How can a small helical protein cover a surface where greasy side chains lie next to charged ones? It has to shield the former from water without burying the latter unpartnered. That is the problem at this site, formed from a helix and neighboring loops of protein-glutamate methylesterase/protein-glutamine glutaminase from Actinomycetota.

The target, possibly a single domain of the protein: MVPKCRGRAAGAVTVLTVDDQDVFRTALRELIAATPGFEQAGEAASGAEAIERAAELEPDVVLLDVRMPGMDGIETARRLNRLARPPLVVLISLDPTAAPTTECGAATFVTKQELSTARLHAIWTAHDGGGRPS

The starting design, an 84-residue minibinder: MSPEERYKLEKLAEAAQGVLLYDRVLEGRPTRAELLSLNEDAFRKAPPSLFRYRDKILRSKDAKEVIENTKEFISALKEIIANN

This is the structural model for those sequences.
Amino acid sequence: MVPKCRGRAAGAVTVLTVDDQDVFRTALRELIAATPGFEQAGEAASGAEAIERAAELEPDVVLLDVRMPGMDGIETARRLNRLARPPLVVLISLDPTAAPTTECGAATFVTKQELSTARLHAIWTAHDGGGRPS
Amino acid sequence: MSPEERYKLEKLAEAAQGVLLYDRVLEGRPTRAELLSLNEDAFRKAPPSLFRYRDKILRSKDAKEVIENTKEFISALKEIIANN
Repeated sequence: MVPKCRGRAAGAVTVLTVDDQDVFRTALRELIAATPGFEQAGEAASGAEAIERAAELEPDVVLLDVRMPGMDGIETARRLNRLARPPLVVLISLDPTAAPTTECGAATFVTKQELSTARLHAIWTAHDGGGRPS
Repeated sequence: MSPEERYKLEKLAEAAQGVLLYDRVLEGRPTRAELLSLNEDAFRKAPPSLFRYRDKILRSKDAKEVIENTKEFISALKEIIANN
């Protein structure tokens, strides 16, 4: 039996994907499945659902669409940051000008064209390997 | 262009990008039928100015053509969004 390591050594990096478009969530599901060391924690179709599911599932990462009806990704990121165990928030959009200009708690912004298994892994590695500055 | 119209176009472009990501991740190749199925719901919402691009996708002969024609659709959308 392998000893259980503290932190996340026993399991994969868990991802909640948030996008109001079914087809993009389907593509994100396949992206996560193809990324070594990562697994899908769940999905959400809205900011409100994302906050609820993140509180339940405590994912390591949230891939979060910026432009959604009702609560957009920027406001969603702010609220995710207030959770007891805040996830690493990665904002995604087709439009590079949708990147936030003010603090919202997101670690980074990635265009949908840039998404890849390598990019996702690099984002996590930079976060996890760098430690947590206070 | 109204904020609501811009939003709809952006969401349409995002759905189309989802098809491209899906195809890219699954290198070993979604079929023509599978790719068209992913596009169909998103493209129902296309404005009339984009019908020729949507129709070209629907008439594609194989998966490669679906992808090529989806890229043209995205380019047309991006141009509209950028110019309005």

All structures here are modeled, and every effect on binding is a prediction drawn from them, not a measurement.

## Round 1: Q17R

Gln17, on the binder's first helix, rests against target Leu94 and Gln113. What happens when arginine takes its place?

Predicted affinity is far lower, so the starting design remains the running best. The model finds no reliable pose; arginine's charge and length may suit the spot beside nonpolar Leu94 poorly.

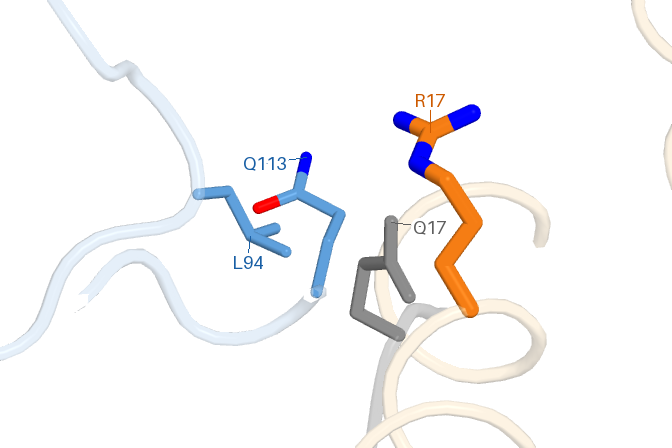
Q17R beside target Leu94 and Gln113, with the old side chain gray, the new one orange and target residues blue. Each close-up shows one of several predicted models, with close polar atoms joined by dashes; some don't hold up in repeat predictions, and the text doesn't count them.

## Round 2: E14D

Binder Glu14, on helix 1, forms a salt bridge with target Lys112 but lies near the like charges of target Asp19, Asp20 and Asp65. How does a shorter acid fare?

Predicted affinity is about the same, and Glu14 stays. Aspartate loses the salt bridge but has only Asp65 as an acidic neighbor, so lost attraction and reduced repulsion may cancel.

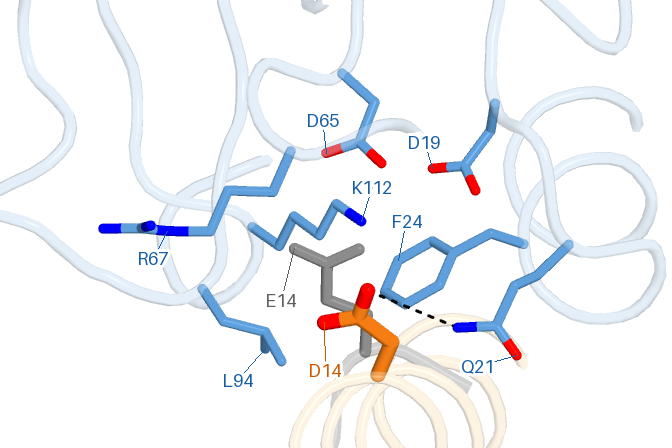
E14D among target residues including Asp19, Asp65 and Lys112.

## Round 3: Y7A

Early in helix 1, binder Tyr7 hydrogen-bonds to target Asp20 and leans on target Pro69. What follows from trimming it to alanine?

By the model, the design is less likely to bind, and the edit is dropped. Ala7 makes no lasting contact, and binder Glu10 loses its packing and salt bridge with target Arg67. The tyrosine probably steadies this end of the helix in the starting design.

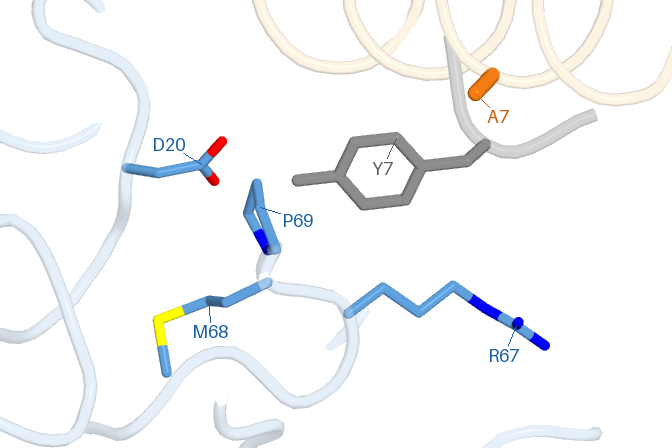
Y7A with target Asp20, Arg67, Met68 and Pro69.

## Round 4: K11R

Binder Lys11, on helix 1, forms salt bridges with target Asp20 and Asp65, touches target Gln21, and makes hydrogen bonds involving backbone atoms with Gln21 and target Arg67. Does swapping it for arginine matter?

Predicted affinity is higher, and K11R enters the running best. Arg11 keeps only the Asp20 bridge and the Gln21 packing. Binder Arg24 gains a hydrogen bond to the backbone of target Lys112, while binder Tyr7 loses its contacts and binder Glu10 its packing against Arg67. Arginine's broad charged group may pair well with Asp20, but the contacts alone do not explain the gain.

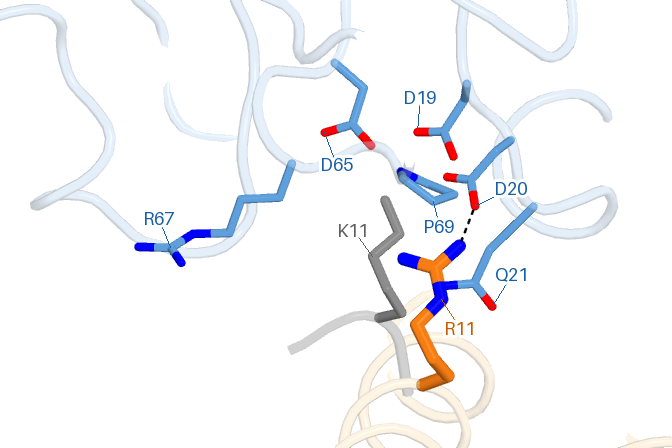
K11R near target Asp20, Gln21, Asp65 and Arg67.

## Round 5: R11L

Binder Arg11 now pairs with target Asp20 and lies against target Gln21. What does nonpolar leucine do here?

The model makes binding far less likely, so Arg11 stays. Leucine still touches Gln21 but cannot form the salt bridge, which suggests that positive charge is what counts beside this acidic loop.

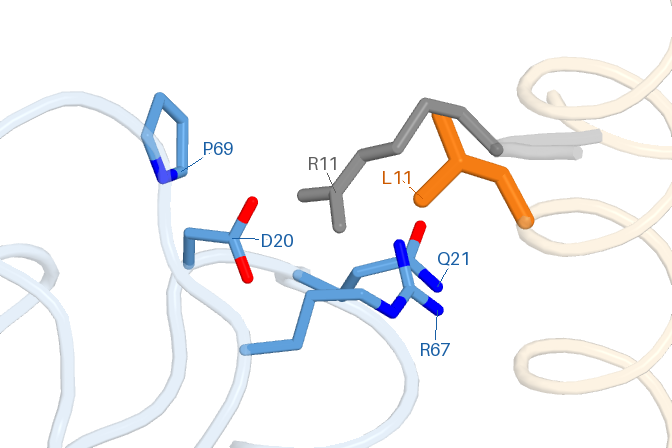
R11L with target Asp20, Gln21, Arg67 and Pro69.

## Round 6: G18I

Binder Gly18, on helix 1, only grazes target Val23, Phe24 and Ala27. What comes of offering these nonpolar residues an isoleucine?

Predicted affinity falls steeply, and Gly18 is retained. No dependable pose emerges. The helices probably approach too closely here to admit a bulky side chain.

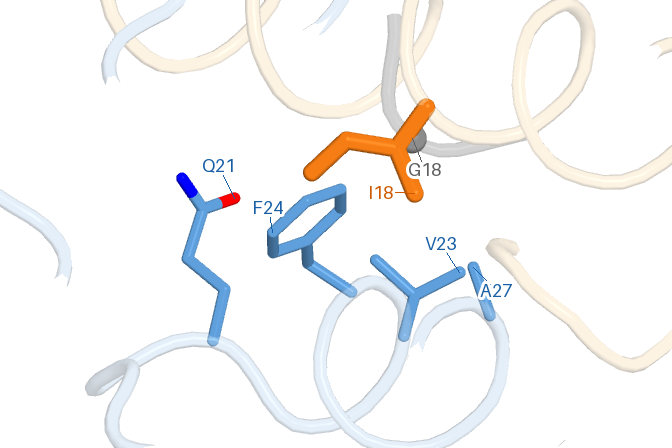
G18I facing target Gln21, Val23, Phe24 and Ala27.

## Round 7: L21K

Further along helix 1, binder Leu21 sits against target Phe24 and Ala27. How does lysine compare?

This variant is much less likely to bind, by the model, and is set aside. It cannot be placed with confidence, plausibly because a charge on this nonpolar patch would give up water without gaining a partner.

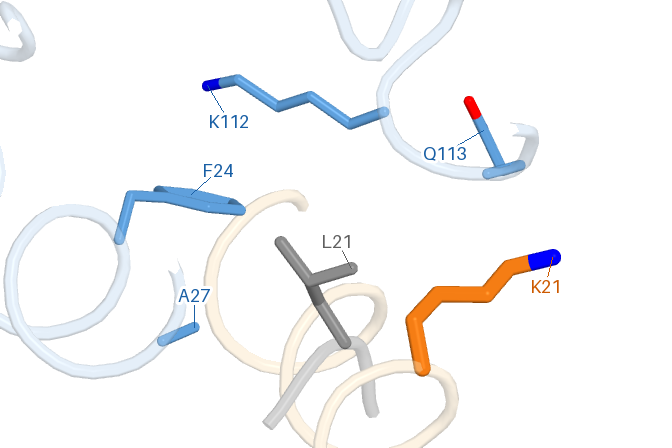
L21K, with the variant laid onto the earlier design's pose, near target Phe24, Ala27, Lys112 and Gln113.

## Round 8: Q17F

In the running best, binder Gln17 contacts target Leu94. What is the effect of putting phenylalanine next to that leucine?

Predicted affinity is far lower, and Gln17 remains. With no trustworthy pose to inspect, one can only infer that a rigid ring fits the space badly.

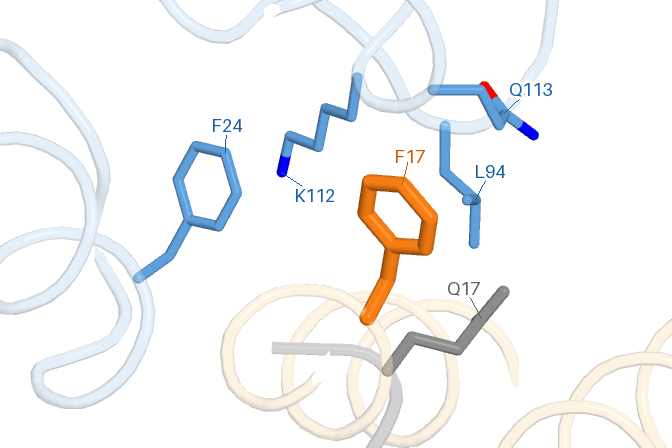
Q17F with target Phe24, Leu94, Lys112 and Gln113.

## Round 9: L21M

Binder Leu21 still covers target Phe24 and Ala27. What changes with methionine, also nonpolar but unbranched?

The design is more likely to bind, by the model, and L21M is carried forward. Met21 touches the same residues, while binder Arg24 loses a hydrogen bond to the backbone of target Gln113. The contacts show no clear cause, though a flexible chain may settle more snugly on the patch.

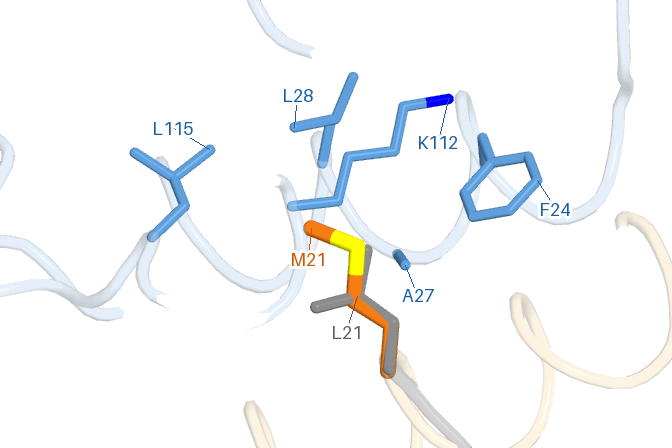
L21M beside target Phe24, Ala27, Leu28, Lys112 and Leu115.

## Round 10: G18N

Binder Gly18 just brushes target Val23, Phe24 and Ala27. How does polar asparagine do in its place?

Predicted affinity drops sharply, so glycine stays. Asn18 hydrogen-bonds to target Gln21 and Lys112 and touches Val23 and Phe24, and binder Arg11, Ala15 and Met21 also gain contacts. However, binder Glu14 loses its hydrogen bond to Gln21, Met21 leaves Ala27, and binder Val25 leaves target Glu30. The side chain seems to shift the helix out of its seat, at a cost the new contacts do not repay.

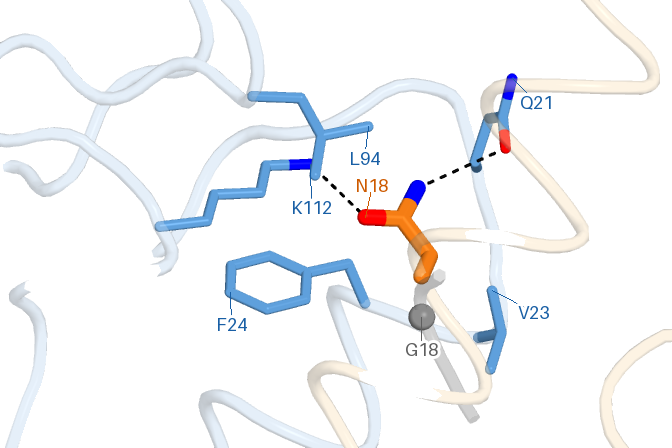
G18N among target Gln21, Val23, Phe24, Leu94 and Lys112.

## Round 11: Q17I

Binder Gln17 lies against target Leu94. What does isoleucine bring to that contact?

By the model, binding becomes far less likely, and the edit is discarded. Ile17 still touches Leu94, so the contacts leave the loss unexplained. Branching next to the backbone may be awkward here.

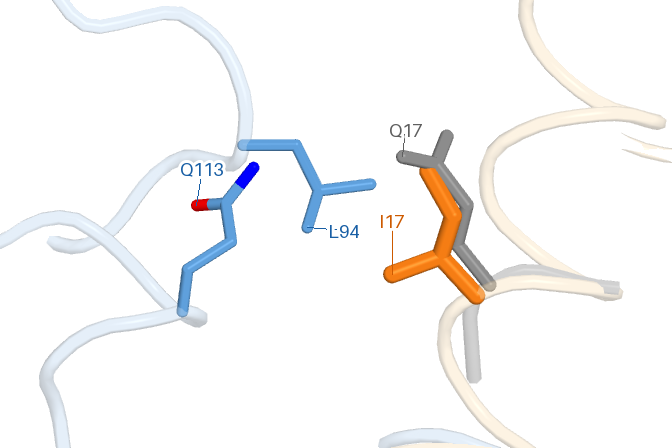
Q17I next to target Leu94 and Gln113.

## Round 12: Q17M

What if binder Gln17, still resting on target Leu94, becomes methionine?

Predicted affinity hardly moves, and the running best keeps Gln17. Met17 preserves the Leu94 contact. Set beside arginine, phenylalanine and isoleucine, it suggests that this position takes a flexible, uncharged chain of about glutamine's size.

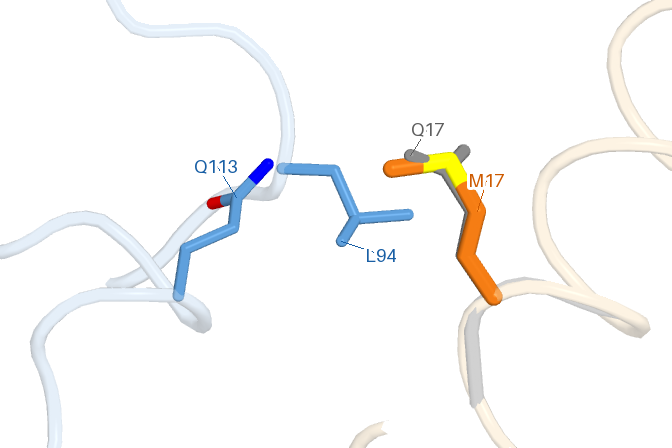
Q17M next to target Leu94 and Gln113.

## Round 13: A46M

Ala46 lies in a binder loop and has no persistent contact with the target. Does methionine there make a difference?

Predicted affinity is higher, and A46M joins the running best. Met46 makes no persistent contact either, so the interface offers no explanation. Any effect may be indirect, through the binder's own fold.

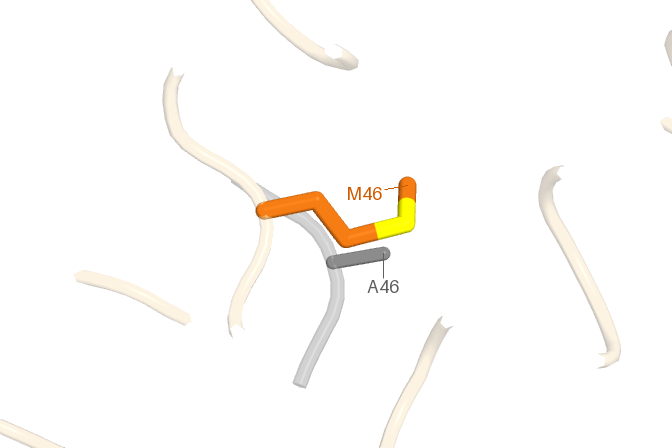
A46M, with the old binder laid onto the new pose and no target residue close enough to draw.

## Round 14: L38V

From helix 2, binder Leu38 reaches target Val23 and Thr26. How does the shorter valine compare?

The model finds it about as likely to bind, and Leu38 stays. Val38 keeps Val23 but loses Thr26, suggesting that the latter contact adds little.

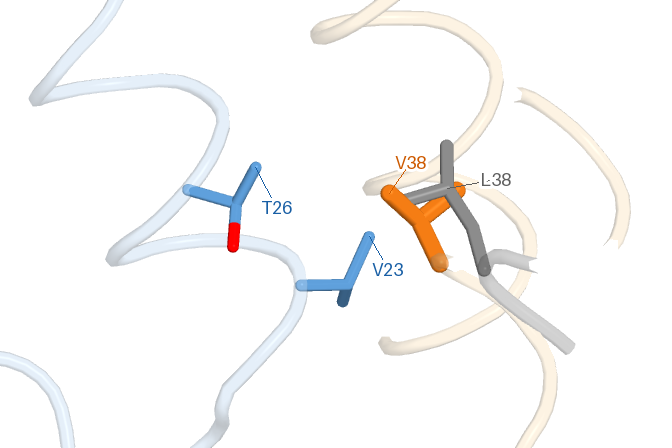
L38V with target Val23 and Thr26.

## Round 15: A15I

Binder Ala15, on helix 1, makes only glancing contact with target Gln21 and Val23. What happens when it grows into isoleucine?

The design is far less likely to bind, by the model, so Ala15 is kept. No convincing pose is found. A branch so near the backbone may crowd the target or strain the helix.

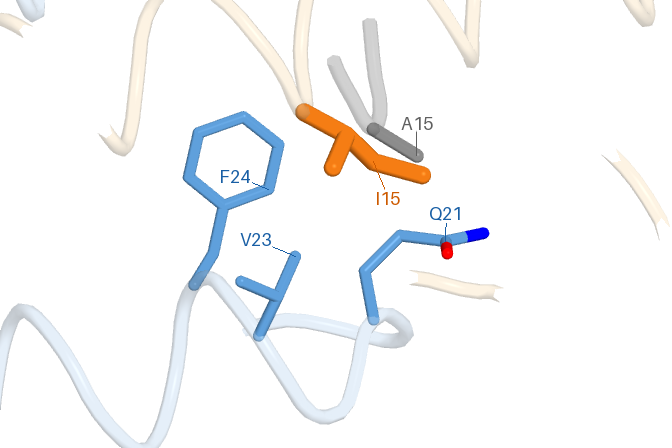
A15I facing target Gln21, Val23 and Phe24.

## Round 16: M46I

Binder Met46 sits in its loop without a stable target contact. What does isoleucine change?

Predicted affinity is essentially unchanged, and Met46 remains. Ile46 likewise makes no stable contact, so whatever helps here is apparently not unique to methionine.

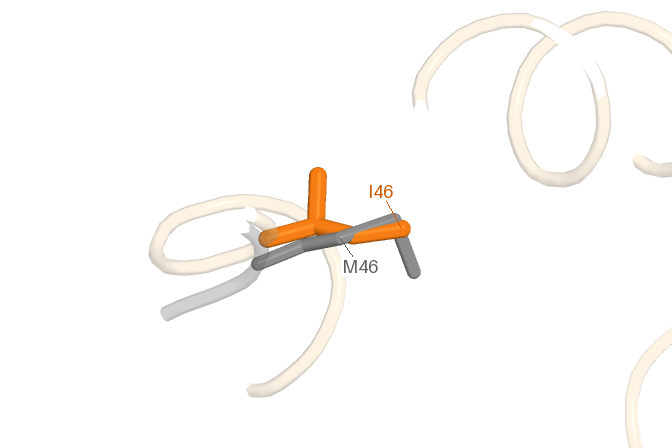
M46I, with no target residue near enough to draw.

## Round 17: A15Q

Binder Ala15 lightly touches target Gln21 and Val23. How does glutamine fare there?

Binding is about equally likely, by the model, and alanine stays. Gln15 settles against Val23. Isoleucine's trouble was therefore probably shape more than size, since glutamine is slim near the backbone and can bend away.

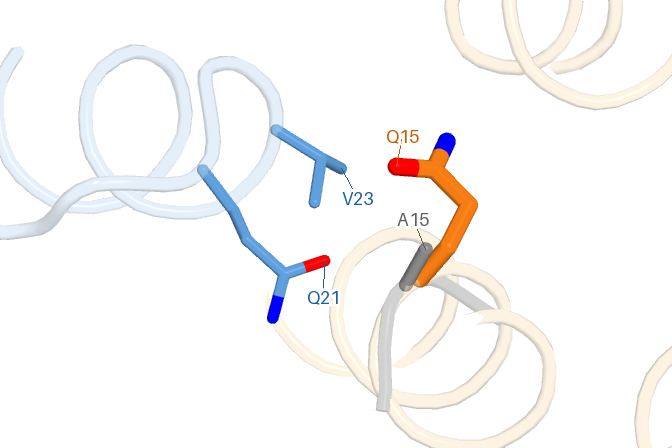
A15Q beside target Gln21 and Val23.

## What this target wants

The best design overall carries K11R/L21M/A46M: MSPEERYKLERLAEAAQGVLMYDRVLEGRPTRAELLSLNEDAFRKMPPSLFRYRDKILRSKDAKEVIENTKEFISALKEIIANN

Its predicted affinity is far higher than that of the start, and its interface is modeled with confidence.

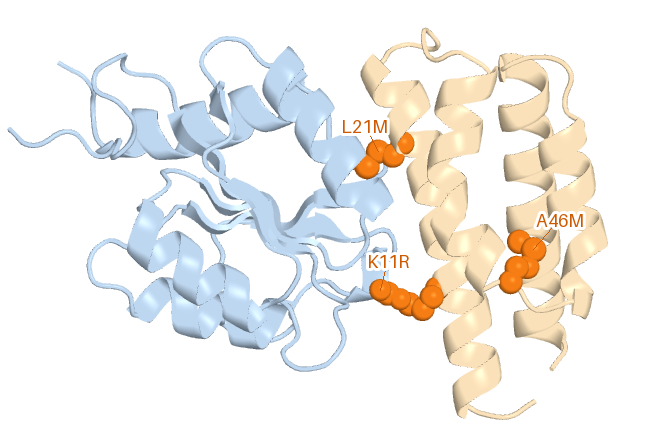
The whole final complex, with the target pale blue, the binder pale orange and the side chains of K11R/L21M/A46M as orange spheres.

The predictions favor a binder whose first helix lies close along the target. Binder position 11 needs a positive charge, preferably arginine, for target Asp20. Position 21 needs a nonpolar chain, with methionine ahead of leucine, over target Phe24, Ala27 and, in the final model, Leu28. Between them, position 18 does best as glycine, position 17 as glutamine or methionine against target Leu94, and position 15 as alanine or glutamine.

Binder Tyr22, Val25 and Leu26 extend the packing across target Thr26, Ala27, Glu30 and Leu31, while binder Arg24 hydrogen-bonds to the backbone of target Lys112 and Leu115; these positions are untested by edits. Binder Glu14 and Leu38 tolerate shorter relatives, and loop position 46 favors methionine or isoleucine for no evident reason.

The predictions argue against leucine at binder position 11, lysine at 21, isoleucine at 15, arginine, phenylalanine or isoleucine at 17, and isoleucine or asparagine at 18, even where the new side chain adds hydrogen bonds.